Mutations in a nanobody directed at Fokinia RuvC

The target was RuvC from Fokinia, an endonuclease that resolves Holliday junctions in DNA. The site comprised one face of a helix and the neighbouring β-strands, offering aromatic and aliphatic side chains alongside exposed backbone. All structures and outcomes here were predicted by computation, and none came from a binding experiment.

Target sequence: MTYHVIGIDPGLRTTGWAILVKDKQNRNIHHAASGIIQSTNYQDDAERLYHIFAQLKEVIKYFSIDFAAIENTYVNKNAKTSIRLAQTRTAAMLACREHDISIKEYQAKTIKKRISGNGNADKETIMQYICLHLDIKIEEISPKIVMDQSDAIAIALCCISEID

Starting nanobody: EVQLVESGGGLVQPGGSLRLSCTTSTSLSSLQAVGWYRQAPGKQRELVASISRGGFTNYADSMKGRFTISRDNARNTVFLEMNNLTTEDTAVYYCNALRADYGGDVSLYWGQGTQVTVSS

Co-folded model of the target and the binder:
């Protein structure tokens, strides 16, 4: 028996996703899959948001997800950027909700503190702790995966670590 | 583009077994997951089983305990072992792969399908 968690990192250009699996008996956590969804080549917001939504639905369906974890985005000074991030996050939440998945939201500082013990840890530090928690050697992971997908993996890890 | 070639389908008696194979044109390690779907006449295509790049398996509830999915990275092949077959298992079985590489969106690739017929 296993728990499947998808971590979702909404972004302006790309949305990252990662799936972690926890074995209920031995409590080991494994990286099952991860990727990105690009959103830069759409002429209107509705088409862009539908694309993100549709792509996430296919991933969720394929892996039979139990929980979704989404980063709760900090509102920044640029109102247009803040609105576009909120729209993207909403598309992700709708994809999860269509499949009756429980959604958990986390702030970036909480994610970083749970993973590394430091809520202000930099990206390289977070990646090192991800590898430690998942028992993965850095040389076995493409640098591209680490740089583009580490935030989604961190979000998923934060969530799956608290599931008993 | 990822090409998927299914084999191993055919006619089998109820209670019998079959092994399906799906060979991929690219390394299995470049694919996030590979799996099997089936479509019986007049029905919607449904998931049978999938296996992730990390080796984790997912089965439809009705297949649990009868079907086993596995992968052989050296041969770029995913297998579906089907045991205790019944007439309800008669369908076209499709291999499917999910690719989510850098710089690209999630892509789903489908094979041409292989017929499995369970009849006495």
């Amino acid at each position: 028996m296993t728990y499947h968690v998808i971590g979702i990192d909404p972004g302006l250009r790309t949305t990252g996703w990662a799936i972690l699996v926890k074995d209920k008996q031995n409590r080991n956590i494994h990286h099952a899959a991860s990727g990105i969804i690009q959103s830069t080549n759409y002429q209107d917001d509705a088409e862009r948001l539908y694309h993100i939504f549709a792509q996430l639905k296919e991933v969720i369906k394929y892996f039979s997800i139990d929980f979704a974890a989404i980063e709760n985005t900090y509102v920044n000074k640029n109102a247009k950027t803040s609105i576009r991030l909120a729209q993207t996050r909403t598309a992700a939440m709708l994809a999860c909700r269509e499949h009756d998945i429980s959604i958990k939201e986390y702030q970036a500082k909480t994610i970083k503190k749970r993973i590394s013990g430091n809520g202000n840890a930099d990206k390289e530090t977070i990646m090192q702790y991800i590898c430690l928690h998942l028992d993965i050697k850095i040389e076995e992971i493409s640098p591209k995966i680490v740089m583009d997908q580490s935030d989604a993996i961190a979000i998923a890890l934060c969530c799956i670590s608290e599931i008993d | 583009e990822v090409q998927l070639v299914e084999s191993g389908g055919g006619l089998v008696q109820p209670g019998g077994s079959l092994r399906l194979s799906c060979t991929t044109s690219t390394s299995l390690s470049s694919l996030q997951a590979v799996g099997w779907y089936r479509q019986a006449p007049g029905k919607q295509r449904e998931l049978v089983a999938s296996i992730s790049r990390g080796g984790f398996t997912n089965y439809a509830d009705s297949m649990k305990g009868r079907f086993t999915i596995s992968r052989d990275n050296a041969r770029n092949t995913v297998f579906l072992e089907m045991n205790n077959l019944t007439t309800e298992d008669t369908a076209v079985y499709y291999c499917n792969a999910l690719r989510a590489d850098y710089g690209g969106d999630v892509s789903l690739y489908w094979g041409q399908g292989t017929q499995v017929t369970v009849s006495s």

Residues are numbered sequentially along each chain, not by an antibody scheme. In the starting design, the first baseline, several binder residues surrounded target Tyr62, while CDR2 lay against the strands and CDR3 reached target Trp17, Gln38 and the helix.

1. With tyrosine in place of Phe56 and phenylalanine in place of Leu98, the mutant was about as likely to bind as the baseline, by the model. In CDR2, Phe56 had rested on target Val21, His30 and Ala32; tyrosine lay against His30 and His31 and hydrogen-bonded to His30. In CDR3, Phe98 extended leucine's contact with target Tyr62 to Trp17, Val59 and Phe63, but binder Asn96 lost its backbone hydrogen bond to Tyr62. Neither mutation was kept.

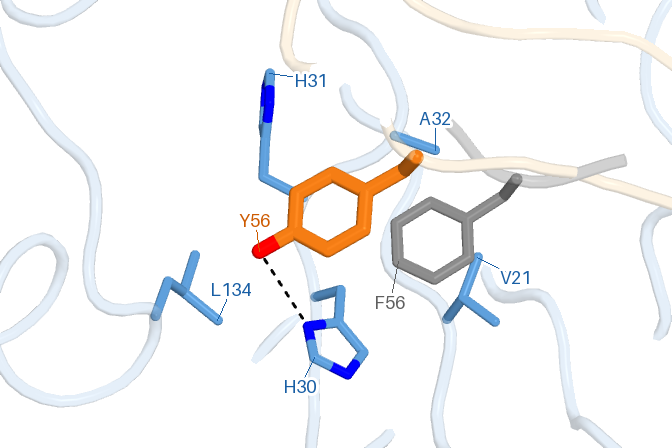
Tyrosine in place of Phe56 near target Val21, His30, His31 and Ala32, with the old side chain gray, the new one orange and target residues blue. The close-ups each come from a single predicted structure, whose polar contacts are dashed; the discussion ignores those that don't recur across predictions.

2. Leucine in place of Asn58, in CDR2, left the modelled likelihood of binding essentially unchanged. Asparagine's hydrogen bonds to target Ser64 and the Tyr62 backbone gave way to packing on His4. Binder Gly35 and Asn96 also lost backbone bonds to Tyr62, perhaps offset by new packing from CDR3. The baseline stood.

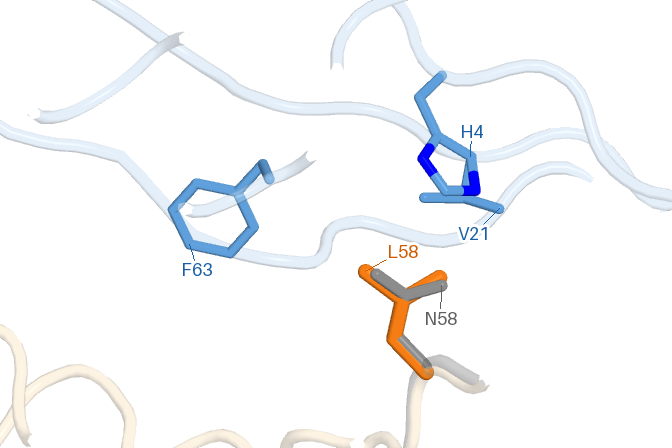
Leucine in place of Asn58 near target His4, Val21 and Phe63, with the old binder overlaid on the new pose.

3. Tyrosine in place of Phe56, on its own, made no appreciable difference to predicted binding. The ring retained only target Val21 of its former partners, and the hydroxyl formed no hydrogen bond. The substitution appeared tolerable but was not retained.

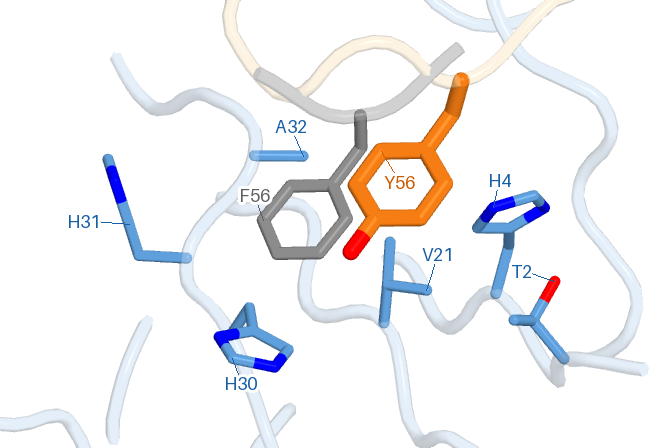
Tyrosine in place of Phe56 near target Val21, His30 and Ala32.

4. A mutant with threonine in place of Gly54 and phenylalanine in place of Leu98 was, by the model, no more or less likely to bind. Glycine had only grazed target Ala32, whereas threonine hydrogen-bonded to the His31 backbone. Phe98 again spread across target Trp17, Val59, Tyr62 and Phe63. These extra contacts brought no evident benefit, and the baseline remained.

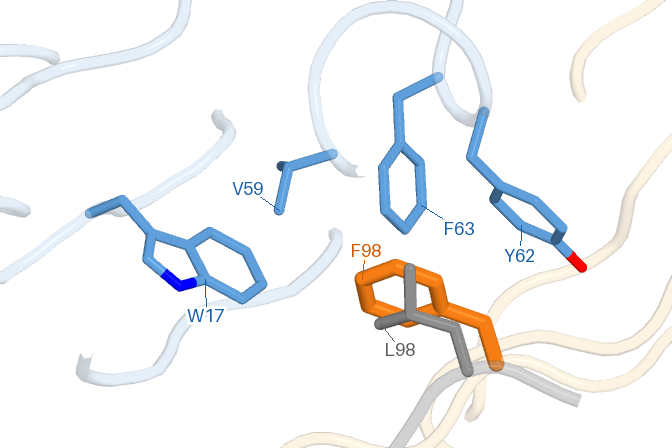
Phenylalanine in place of Leu98 among target Trp17, Val59, Tyr62 and Phe63.

5. Threonine in place of Ser52 and arginine in place of Gly103 made the nanobody less likely to bind, by the model. Ser52 had sat against target Ala32, and the Gly103 backbone had hydrogen-bonded to Gln38. The mutant could not be placed reliably, so its contacts offered no explanation, and it was set aside.

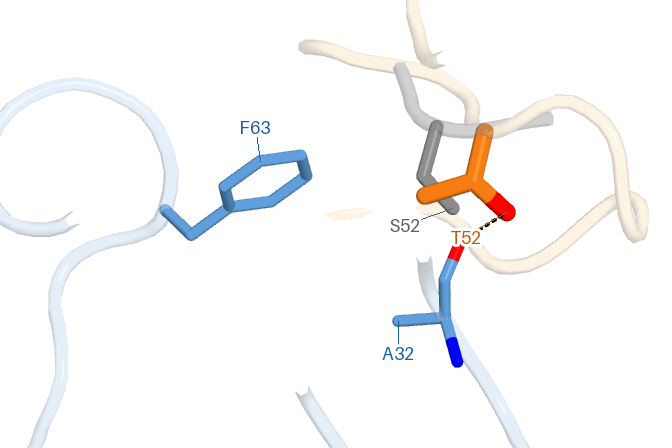
Threonine in place of Ser52 near target Ala32 and Phe63.

6. Leucine in place of Ser52 lowered the computed likelihood of binding and was discarded. No dependable pose emerged. Serine's close approach to target Ala32 suggested too little room for a bulky side chain, which would also lack a hydroxyl for the strand backbone.

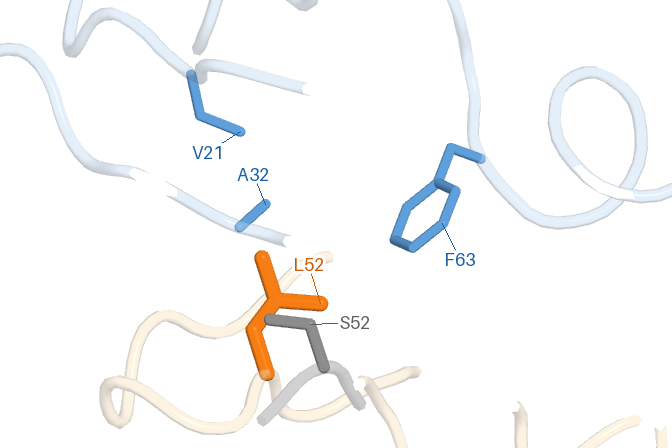
Leucine in place of Ser52 near target Val21, Ala32 and Phe63.

7. With threonine in place of Gly54 and aspartate in place of Gly55, the model judged the mutant more likely to bind. Thr54 again hydrogen-bonded to the backbone of target His31, while Asp55, like the glycine, had no consistent partner. Binder Ser52 gained a hydrogen bond to the Ala32 backbone, although packing on target Ala33 and Ile145 was lost. Replacing two flexible glycines may have steadied CDR2 against the strand, but neither mutation was tested alone. Both entered the baseline.

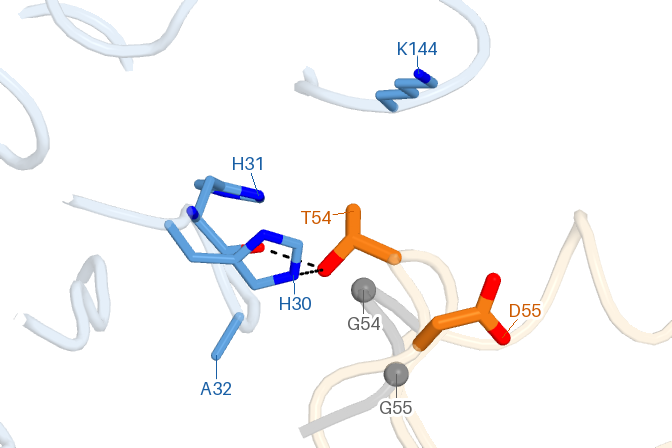
Threonine and aspartate in place of Gly54 and Gly55, with target His30, His31, Ala32 and Lys144.

8. Threonine in place of Ser52, together with tyrosine in place of Phe56, yielded a mutant about as likely to bind as the new baseline, by the model. Thr52 only brushed target Ala32 and Phe63, giving up serine's hydrogen bond. Tyr56 preserved the ring's packing on target His4, Val21 and Ala32 and added a hydrogen bond to His4. Loss and gain may have cancelled, and neither mutation was adopted.

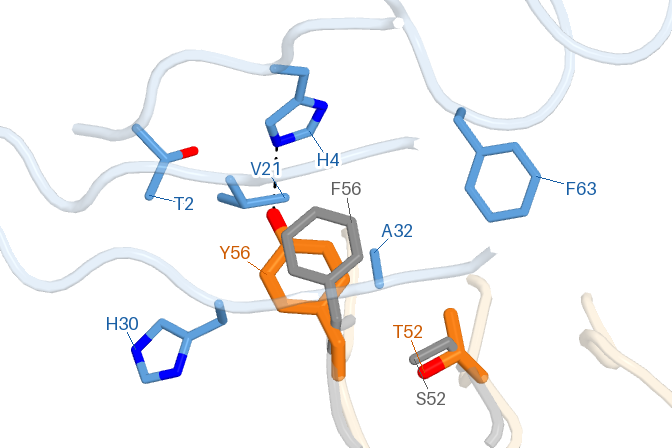
Tyrosine and threonine in place of Phe56 and Ser52, near target His4, Val21, Ala32 and Phe63.

9. Glutamate in place of Asn58 raised the modelled likelihood of binding. In this baseline, asparagine had made only glancing contacts with target His4, Tyr62, Phe63 and Ser64. The longer glutamate both packed against His4 and hydrogen-bonded to it, while bonds to Tyr62 were rearranged and binder Ser52 lost its bond to Ala32. Leucine had reached His4 on the earlier baseline without benefit, so pairing a carboxylate with the imidazole probably mattered. Glu58 was carried forward.

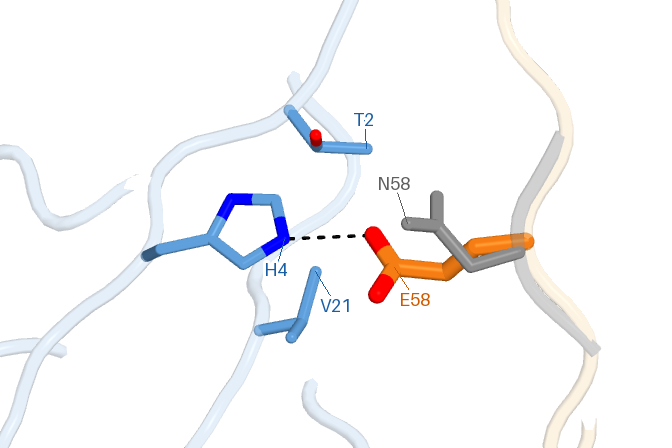
Glutamate in place of Asn58 near target Thr2, His4 and Val21, with the old binder overlaid on the new pose.

10. Histidine in place of Asn96 and arginine in place of Ala100 left the nanobody far less likely to bind, by the model. Asn96 had hydrogen-bonded to and packed against target Tyr62, and Ala100 had touched Trp17. Either larger side chain might have crowded CDR3, but the pose was too uncertain to tell. Both were dropped.

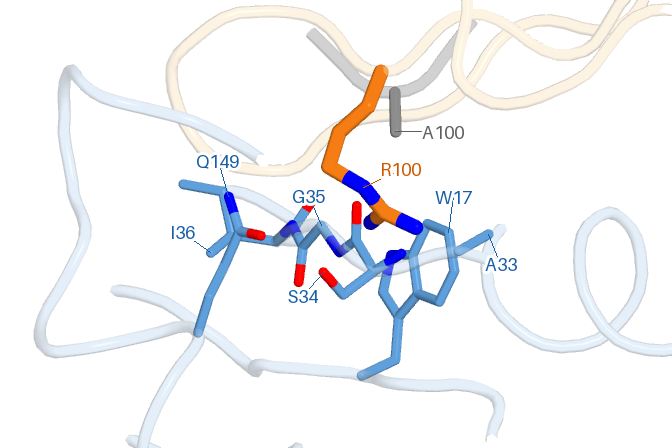
Arginine in place of Ala100 near target Trp17, Ser34 and Ile36, overlaid on the earlier pose.

11. The predicted likelihood of binding fell sharply with threonine in place of Phe56. No reliable pose was found. A short, branched side chain presumably could not cover target Val21, His30 and Ala32 as the ring had, and Phe56 stayed.

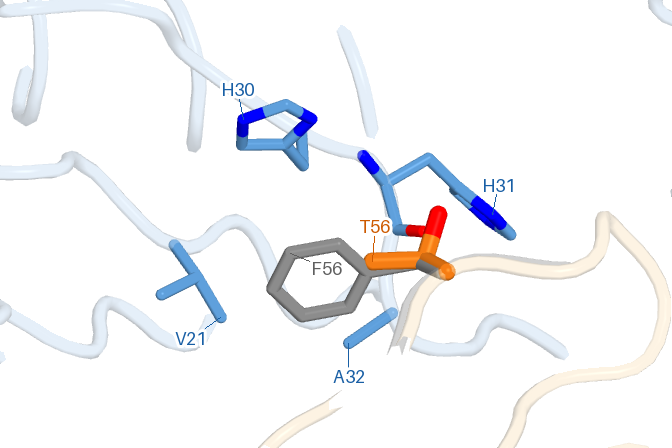
Threonine in place of Phe56 near target Val21, His30 and Ala32, overlaid on the earlier pose.

12. Asparagine in place of Phe56 made binding much less likely, by the model, and was rejected. The pose was again unresolved. A small polar amide was probably a poor substitute for a broad nonpolar face over target Val21 and Ala32.

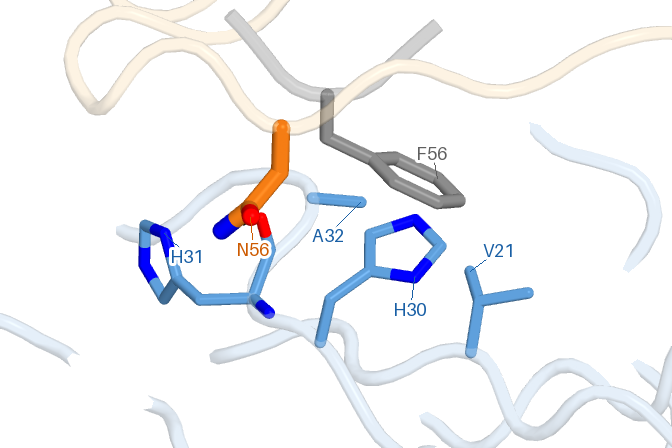
Asparagine in place of Phe56 near target Val21, His30 and Ala32.

13. A mutant carrying isoleucine in place of Phe56 and lysine in place of Gly104 was computed to be far less likely to bind. It had no trustworthy pose and was not kept. Isoleucine preserved hydrophobicity without the flat ring, while lysine added bulk and charge where glycine had skimmed target Ile36. Either could have been responsible.

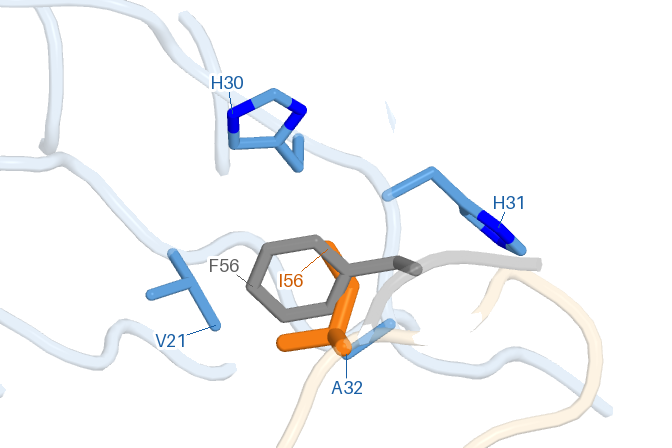
Isoleucine in place of Phe56 near target Val21, His30 and Ala32.

14. With tyrosine in place of Phe56 and proline in place of Val106, binding was less likely, by the model. Tyr56 held target Val21 and His30 but not Ala32. Pro106 kept valine's packing on target Trp17 and Val59 and added Ile37, but lost the backbone hydrogen bond to Gln55. Because tyrosine had been tolerated before, proline, which has no backbone NH to donate, was the likelier cause. The baseline was unchanged.

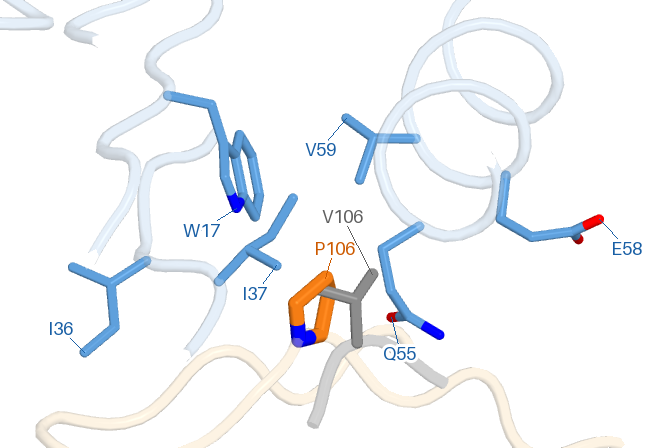
Proline in place of Val106 near target Trp17, Ile37, Gln55 and Val59.

15. Isoleucine in place of Gly104 and glutamate in place of Leu108 greatly reduced the modelled likelihood of binding. Gly104 had lain lightly against target Ile36, and Leu108 against Glu58 and Tyr62. Crowding at the former position or repulsion from target Glu58 at the latter was plausible, but no credible pose distinguished them. Neither mutation was retained.

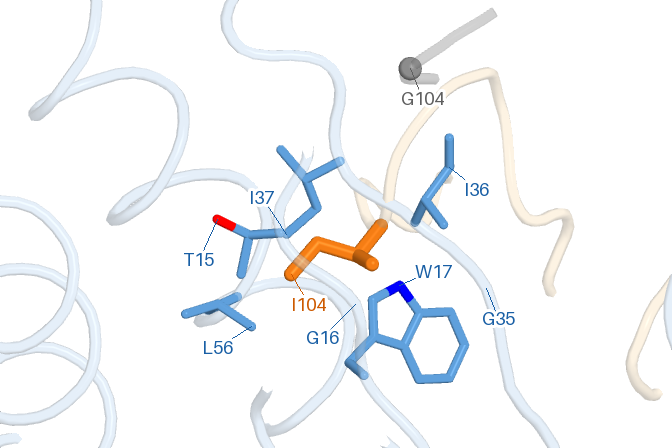
Isoleucine in place of Gly104 near target Trp17, Ile36 and Ile37, overlaid on the earlier pose.

16. By the model, glutamine in place of Phe56 and isoleucine in place of Leu108 made the mutant much less likely to bind. It could not be positioned with confidence and was discarded. Removing the ring from target Val21, His30 and Ala32 would fit earlier results, although altered packing on target Glu58 and Tyr62 could have contributed.

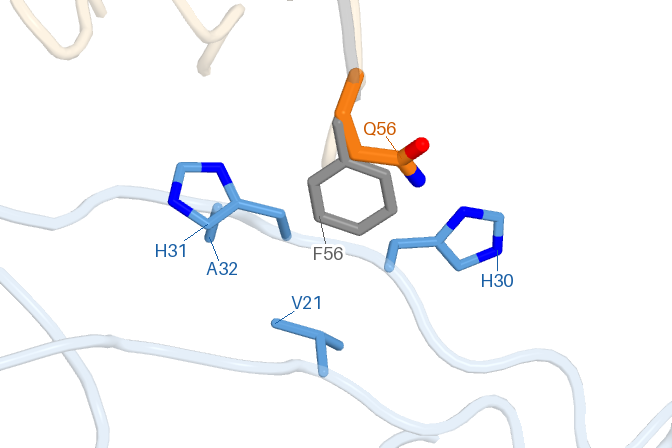
Glutamine in place of Phe56 near target Val21, His30 and Ala32, overlaid on the earlier pose.

17. Threonine in place of Ser52 and arginine in place of Gly103, now on the updated baseline, made the nanobody far more likely to bind, by the model. Thr52 kept serine's packing on target Ala32 and hydrogen-bonded to its backbone. Where glycine had only brushed target Gln38, arginine's long side chain lay against it, and a hydrogen bond formed to the Thr40 backbone. The pose shifted: binder Gln32 took up target Trp17 as Ala100 left it, and binder Tyr37 and Tyr102 lost contacts with Tyr62 and Ile36. The same pair had been unfavorable in mutant 5, so its value apparently depended on the intervening CDR2 mutations. Both were kept, with their separate contributions unresolved.

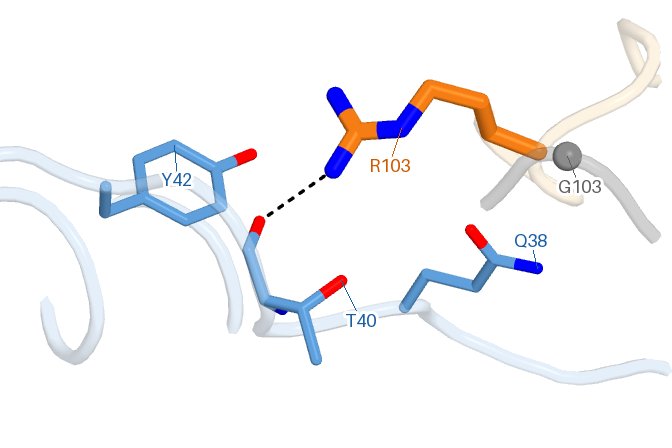
Arginine in place of Gly103 near target Gln38, Thr40 and Tyr42.

Mutant 17 was the best design overall, with a confidently predicted interface, and by the model it was far more likely to bind than the starting nanobody. It carried Thr52, Thr54, Asp55, Glu58 and Arg103.

Final nanobody: EVQLVESGGGLVQPGGSLRLSCTTSTSLSSLQAVGWYRQAPGKQRELVASITRTDFTEYADSMKGRFTISRDNARNTVFLEMNNLTTEDTAVYYCNALRADYRGDVSLYWGQGTQVTVSS

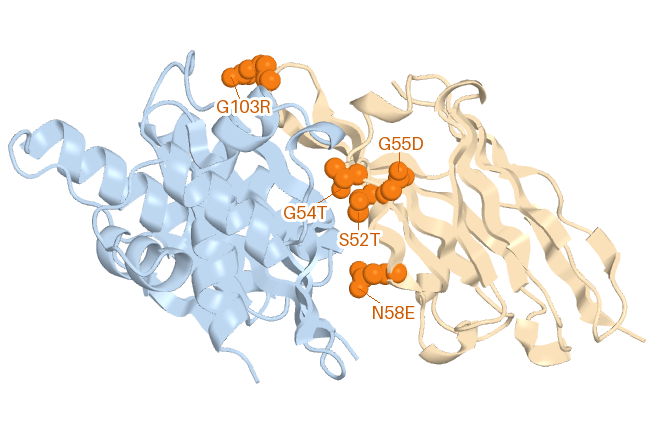
The final complex, with the target pale blue, the binder pale orange and side chains differing from the start as orange spheres.

Against this target, the predictions favored enclosing Tyr62 with binder Ala33, Gly35, Asn96, Leu98 and Leu108, and holding the rest of the helix through Asp105 at target His51 and Val106 at Gln55 and Val59. On the strands, they favored an aromatic ring at binder position 56, a small hydroxyl-bearing residue at 52 beside target Ala32, and glutamate at 58 facing His4. Arginine at 103, reaching target Gln38 and Thr40, was favored together with Thr52 only once Thr54, Asp55 and Glu58 were present. The predictions argued against non-aromatic residues at 56 and leucine at 52. Less certainly, since these came in pairs, they disfavored proline at 106, glutamate at 108 and larger side chains at 96, 100 and 104.